The target is an intracellular proteinase inhibitor BsuPI domain-containing protein from a Gemmatimonadota bacterium.

Target sequence: MAVLSLLGFLAACAAAANGANPHSAAREGLVPSLQVNTSGNTVHFTLQISNTGSTPVPLEFTSGQSFDFAVLQAGREVWRWSADQMFTQALRSETLAPGATRSYEATWSPPAGMRGELTASGVLAASNRRVEQRAIFRLP

Starting nanobody, numbered sequentially along the chain: QVQLVESGGGLVQPGGRLRLSCAASGFTFSRFIMQWYRQSPGTERELVAAIIPSGRKTDYGDSVKGRFTISRDNAKTTVYLEMNSLKPEDTATYYCSALGLVDSYWGRGTQVTVSS

All structures and binding effects described here come from computation rather than experiment.

## Design 1: S104D

With S104D in the binder's CDR3, computed binding goes down sharply. The serine only grazes target Q89, and the aspartate variant cannot be placed reliably on the target. So faint an original contact does not explain the size of the drop.

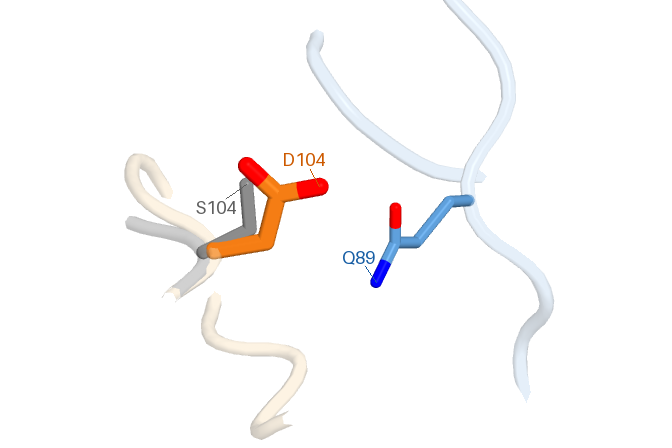
S104D overlaid on the parent's pose near target Q89, with the old side chain gray, the new one orange and target residues blue. Only one of the repeated predictions is pictured each time, with dashes for its possible hydrogen bonds; a bond that most other predictions lack is treated as absent in the text.

## Design 2: I52F and L99I

Combining I52F in CDR2 with L99I in CDR3 is computed to be highly unfavorable. In the parent sequence, I52 rests against target D84 and M86, and L99 against target S63, F87 and Q89. The variant has no dependable binding mode. Either the bulky ring or the shifted branch point could disturb the fit.

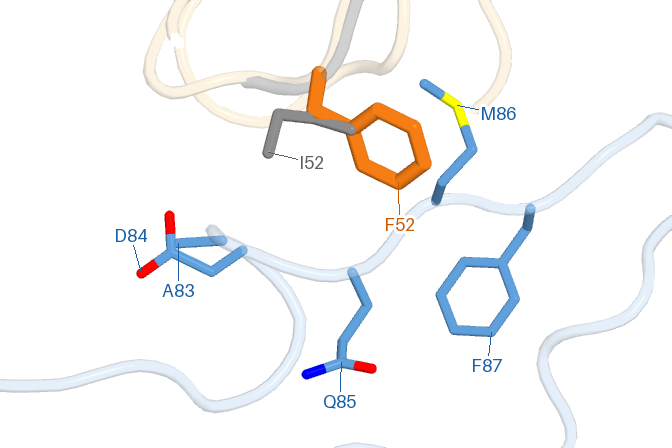
I52F overlaid on the parent's pose, with target residues A83 to F87.

## Design 3: L101P

L101P in CDR3 leaves predicted binding essentially unchanged. Leucine lies against target Q65, A125 and R130, whereas proline only skims T62, S63, Q65 and A125. Binder R31 also gains contact with target R80. The leucine side chain appears dispensable here, but the parent sequence is kept.

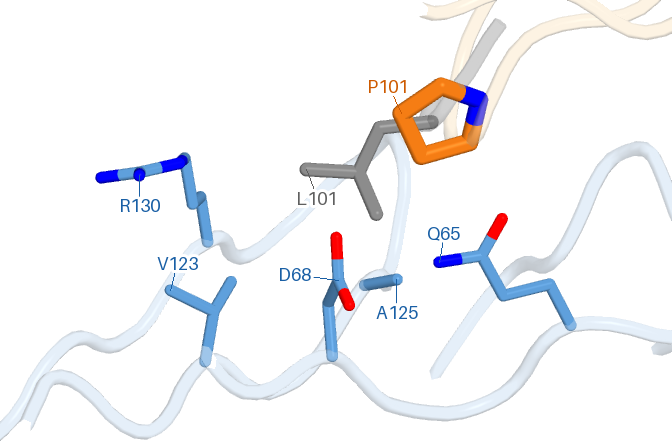
L101P with target Q65, D68, V123, A125 and R130.

## Design 4: S54D

The CDR2 change S54D is expected to reduce affinity. Serine hydrogen-bonds to target D84, and its backbone bonds to that of target A83. The variant's placement is uncertain, but a carboxylate beside D84 would plausibly replace a hydrogen bond with charge repulsion.

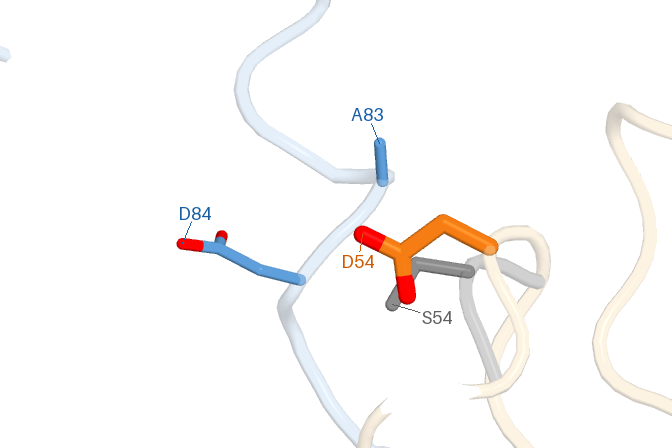
S54D with target A83 and D84.

## Design 5: I33Y

When CDR1 carries I33Y, predicted binding is greatly reduced. Isoleucine sits against the hydrophobic target residues M86 and F87, while the tyrosine variant yields no trustworthy complex. The aromatic ring may be too large for this space.

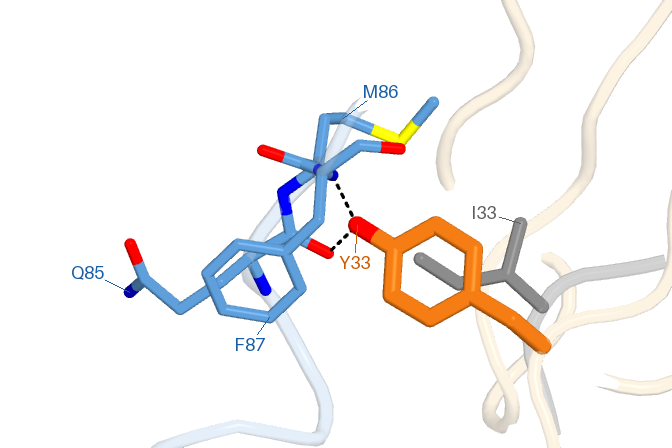
I33Y with target Q85, M86 and F87.

## Design 6: R31L and I33Q

With R31L and I33Q together in CDR1, computed binding goes up, and this design becomes the parent sequence. R31 forms a salt bridge with target E77 but lies near the like charge of target R80; leucine removes both effects and touches those residues only lightly. Q33 retains contact with target M86 and adds a hydrogen bond to the F87 backbone. Binder D59 also comes to rest on M86. Relieved repulsion and the new bond could each contribute, and neither change is tested alone.

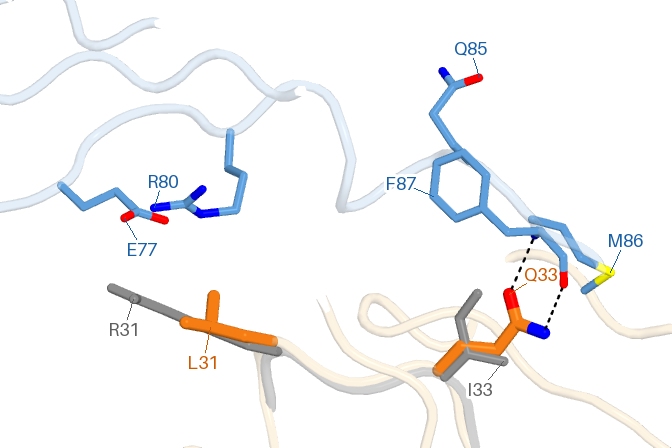
R31L and I33Q with target E77, R80, Q85, M86 and F87.

## Design 7: D103T

D103T in CDR3 is computed to be about neutral and is not retained. Both residues merely brush target T62, suggesting that the charge matters little. Elsewhere, binder I52 gains contact with target Q85, and binder S104 hydrogen-bonds to target Q89 as binder W106 loses touch with it.

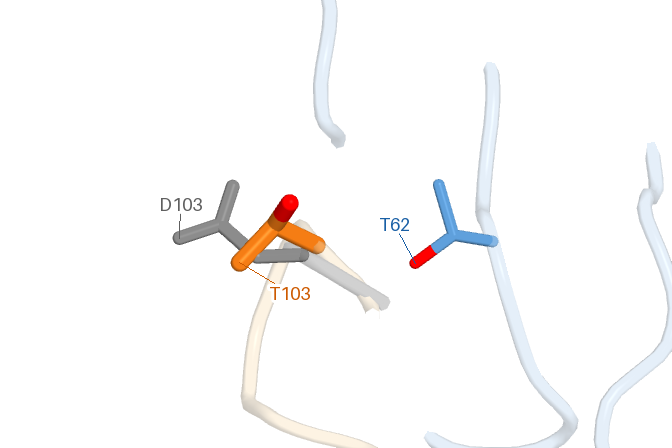
D103T with target T62.

## Design 8: I51F

The design bearing I51F in CDR2 is inferior by the score. Isoleucine and phenylalanine alike make only marginal contact with target M86, so the contacts do not account for the decline. The ring might instead disturb the nanobody's own packing beneath the loop.

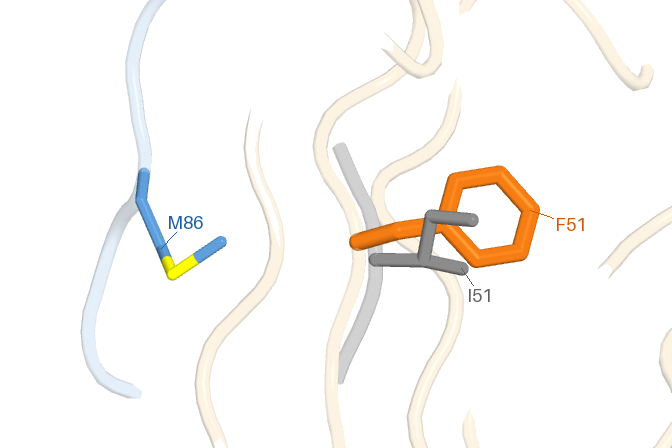
I51F with target M86.

## Design 9: G100Y

G100Y in CDR3 is expected to enhance affinity greatly and is carried forward. Glycine scarcely reaches target Q65. Tyrosine lies against it and hydrogen-bonds to D68 and R80 on the target's strands, an oppositely charged pair that suits a hydroxyl able to donate and accept. The backbone of binder L101 gains hydrogen bonds to target T62 and Q65, and binder I52 meets target Q85. The tyrosine probably both fills vacant space and settles the loop.

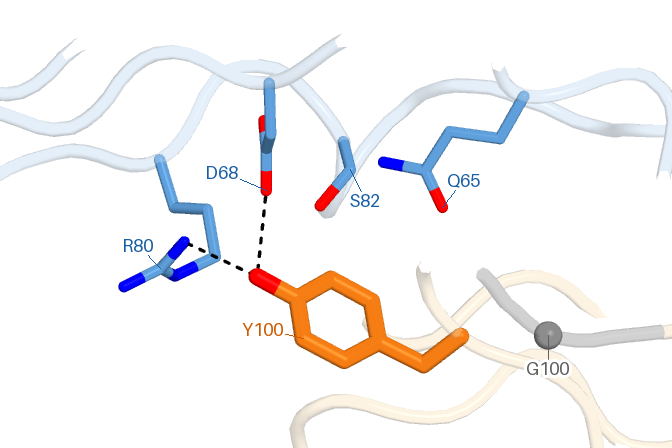
G100Y with target Q65, D68, R80 and S82.

## Design 10: V102L

After V102L in CDR3, computed binding goes down. Leucine keeps valine's contacts with target A125 and S127 and reaches R130, but the backbone hydrogen bond to target T62 disappears. Binder L31 and I52 lose contact with target R80 and Q85, respectively, and binder S54 loses its backbone bond to target A83. The longer side chain may nudge the whole nanobody out of position.

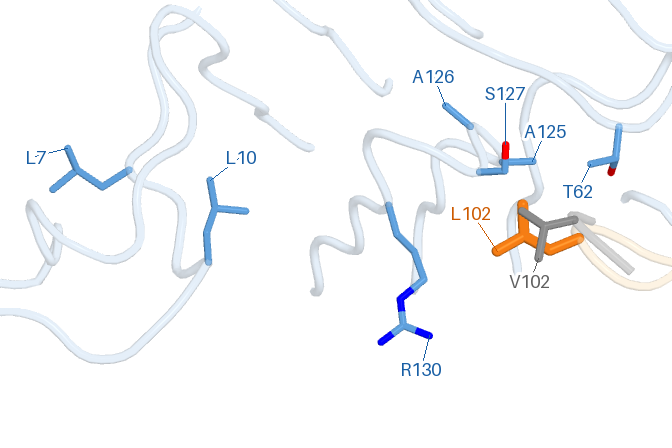
V102L with target L7, L10, T62, A125, A126, S127 and R130.

## Design 11: S104D

Applied to the current parent sequence, S104D leaves predicted binding about the same and is not adopted. Aspartate preserves the hydrogen bond that serine now makes to target Q89, although binder W106 loses contact with that residue. The contrast with design 1 suggests that the interface, now bearing L31, Q33 and Y100, can absorb a change that the starting one could not.

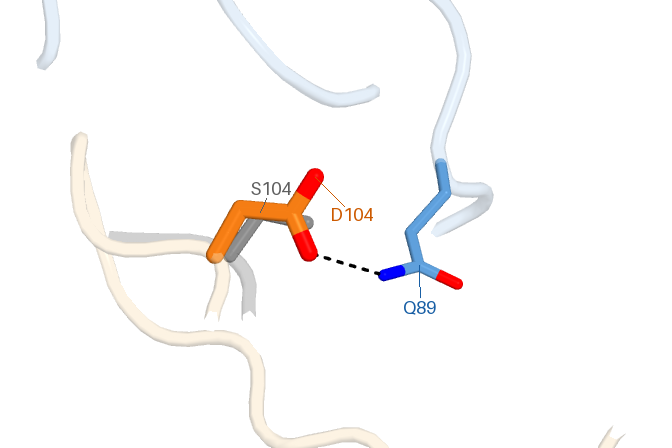
S104D with target Q89.

## Design 12: L99H

Predicted binding is effectively unchanged by L99H in CDR3, so leucine stays. Histidine maintains contact with target S63 and Q89 and hydrogen-bonds to S63, but gives up F87. Target Q89 gains contact with binder Q35 while losing W106 and its hydrogen bonds to S97 and S104. These gains and losses appear to cancel.

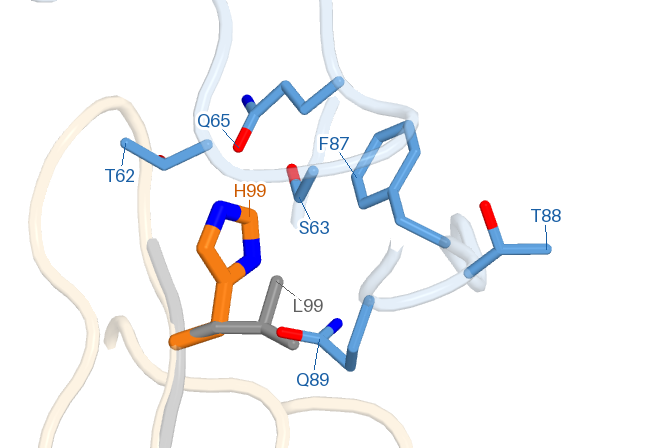
L99H with target T62, S63, Q65, F87, T88 and Q89.

## Design 13: I52L and Y100R

The pairing of I52L in CDR2 and Y100R in CDR3 is far inferior by the score. L52 still meets target D84 and M86 but not Q85. R100 forfeits tyrosine's hydrogen bonds to target D68 and R80 and puts a positive charge near R80. Binder L31 loses contact with target R80, P53 slips from target A83, and S54 loses its backbone bond there. New contacts from binder Y37 to the target Q89 backbone and from K57 to target M86 do not compensate. Repulsion at position 100 is a plausible cause, though the changes are not separated.

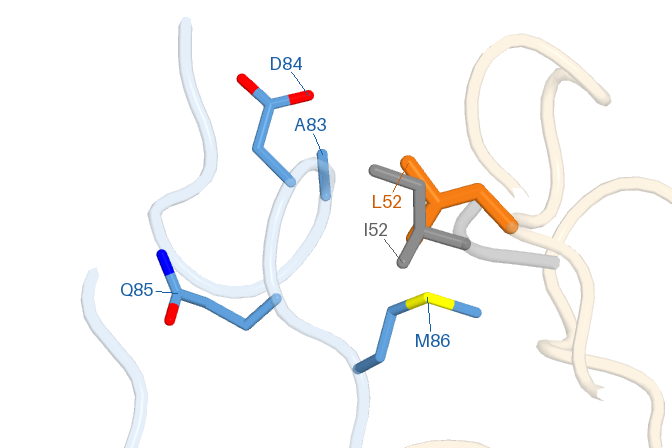
I52L with target A83, D84, Q85 and M86.

## Design 14: L99F

L99F in CDR3 makes little difference to computed binding, and the parent sequence stands. Phenylalanine touches target S63, F87 and Q89 as leucine does, while binder V102 loses its backbone bond to target T62 and W106 its contact with Q89. As with histidine, a ring seems to fit without net benefit.

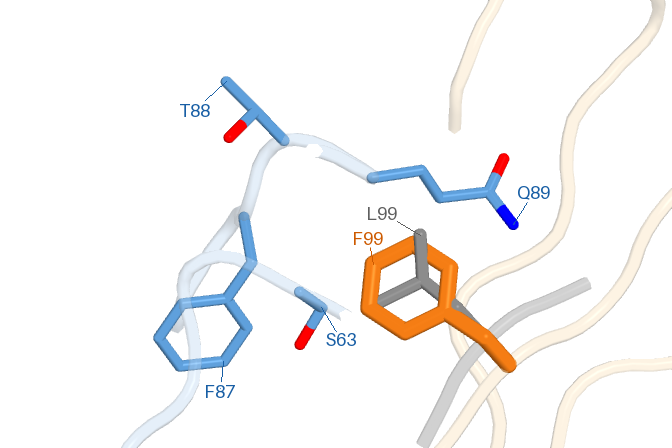
L99F with target S63, F87, T88 and Q89.

## Design 15: I52T

I52T in CDR2 is computed to be favorable and enters the parent sequence. Threonine keeps isoleucine's contacts with target D84, Q85 and M86, and binder S54 now nestles against target A83. A smaller, more polar residue may let the loop sit closer to this short target helix. That reading fits the poor predictions with phenylalanine and leucine, although each came with a second change.

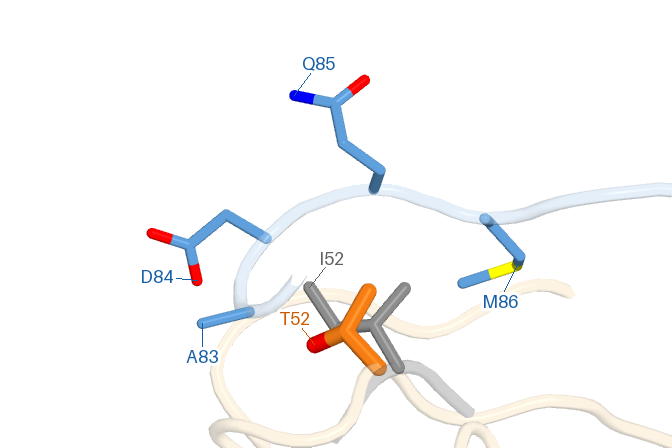
I52T with target A83, D84, Q85 and M86.

## Design 16: L101M

With L101M in CDR3, predicted binding holds steady, and the change is not kept. Both side chains lie against target Q65, V123 and A125, and both residues bond to Q65 through the backbone. Methionine adds backbone hydrogen bonds to target T62 and S63 without evident gain. Like proline earlier, it suggests a tolerant position.

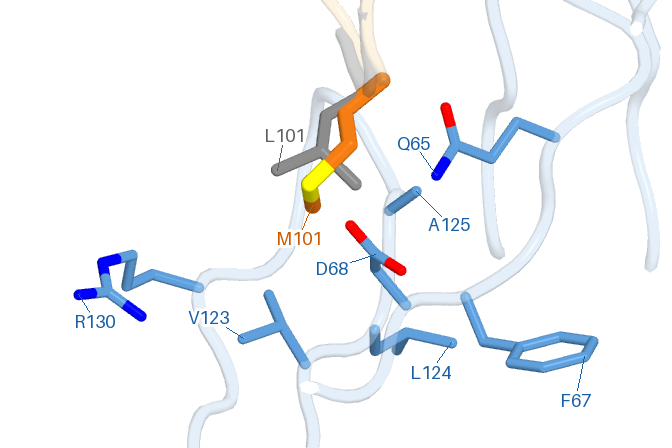
L101M with target Q65, F67, D68, V123, L124, A125 and R130.

## Final design and target preferences

The best sequence is design 15, which carries R31L, I33Q, I52T and G100Y. Its interface is modelled with confidence, and its predicted binding is greatly improved over the start.

Final sequence: QVQLVESGGGLVQPGGRLRLSCAASGFTFSLFQMQWYRQSPGTERELVAAITPSGRKTDYGDSVKGRFTISRDNAKTTVYLEMNSLKPEDTATYYCSALYLVDSYWGRGTQVTVSS

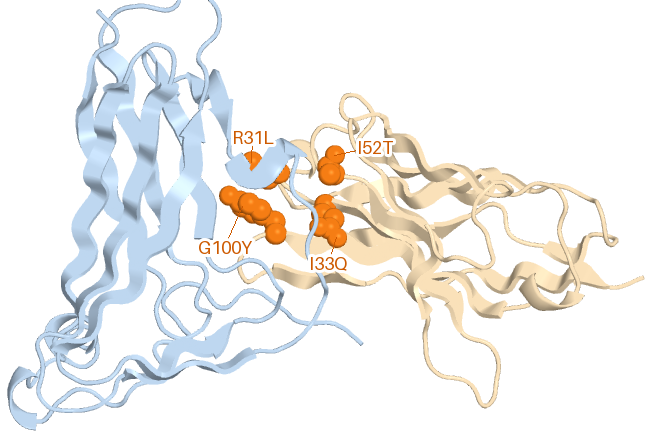
The final complex, with the target pale blue, the binder pale orange and side chains that differ from the start as orange spheres.

Above all, the predictions favor tyrosine at binder position 100, bridging target D68 and R80. Along the target's A83 to F87 stretch, they favor a small polar threonine at 52 and, tested only together, glutamine at 33 for the F87 backbone and uncharged leucine at 31 beside R80. Binder S54 and R56 complement target D84 with a hydrogen bond and a salt bridge. In CDR3, compact V102 suits target A125 and S127, while S97 and S104 supply hydrogen bonds to target Q89. Positions 99, 101 and 103 tolerate some variety.

The predictions disfavor aromatic bulk at 33 and 51, a longer side chain at 102 and negative charge at 54. Aspartate at 104 is tolerated only in the improved background. Phenylalanine or leucine at 52, isoleucine at 99 and arginine at 100 also warrant caution, though each appears only in a paired change.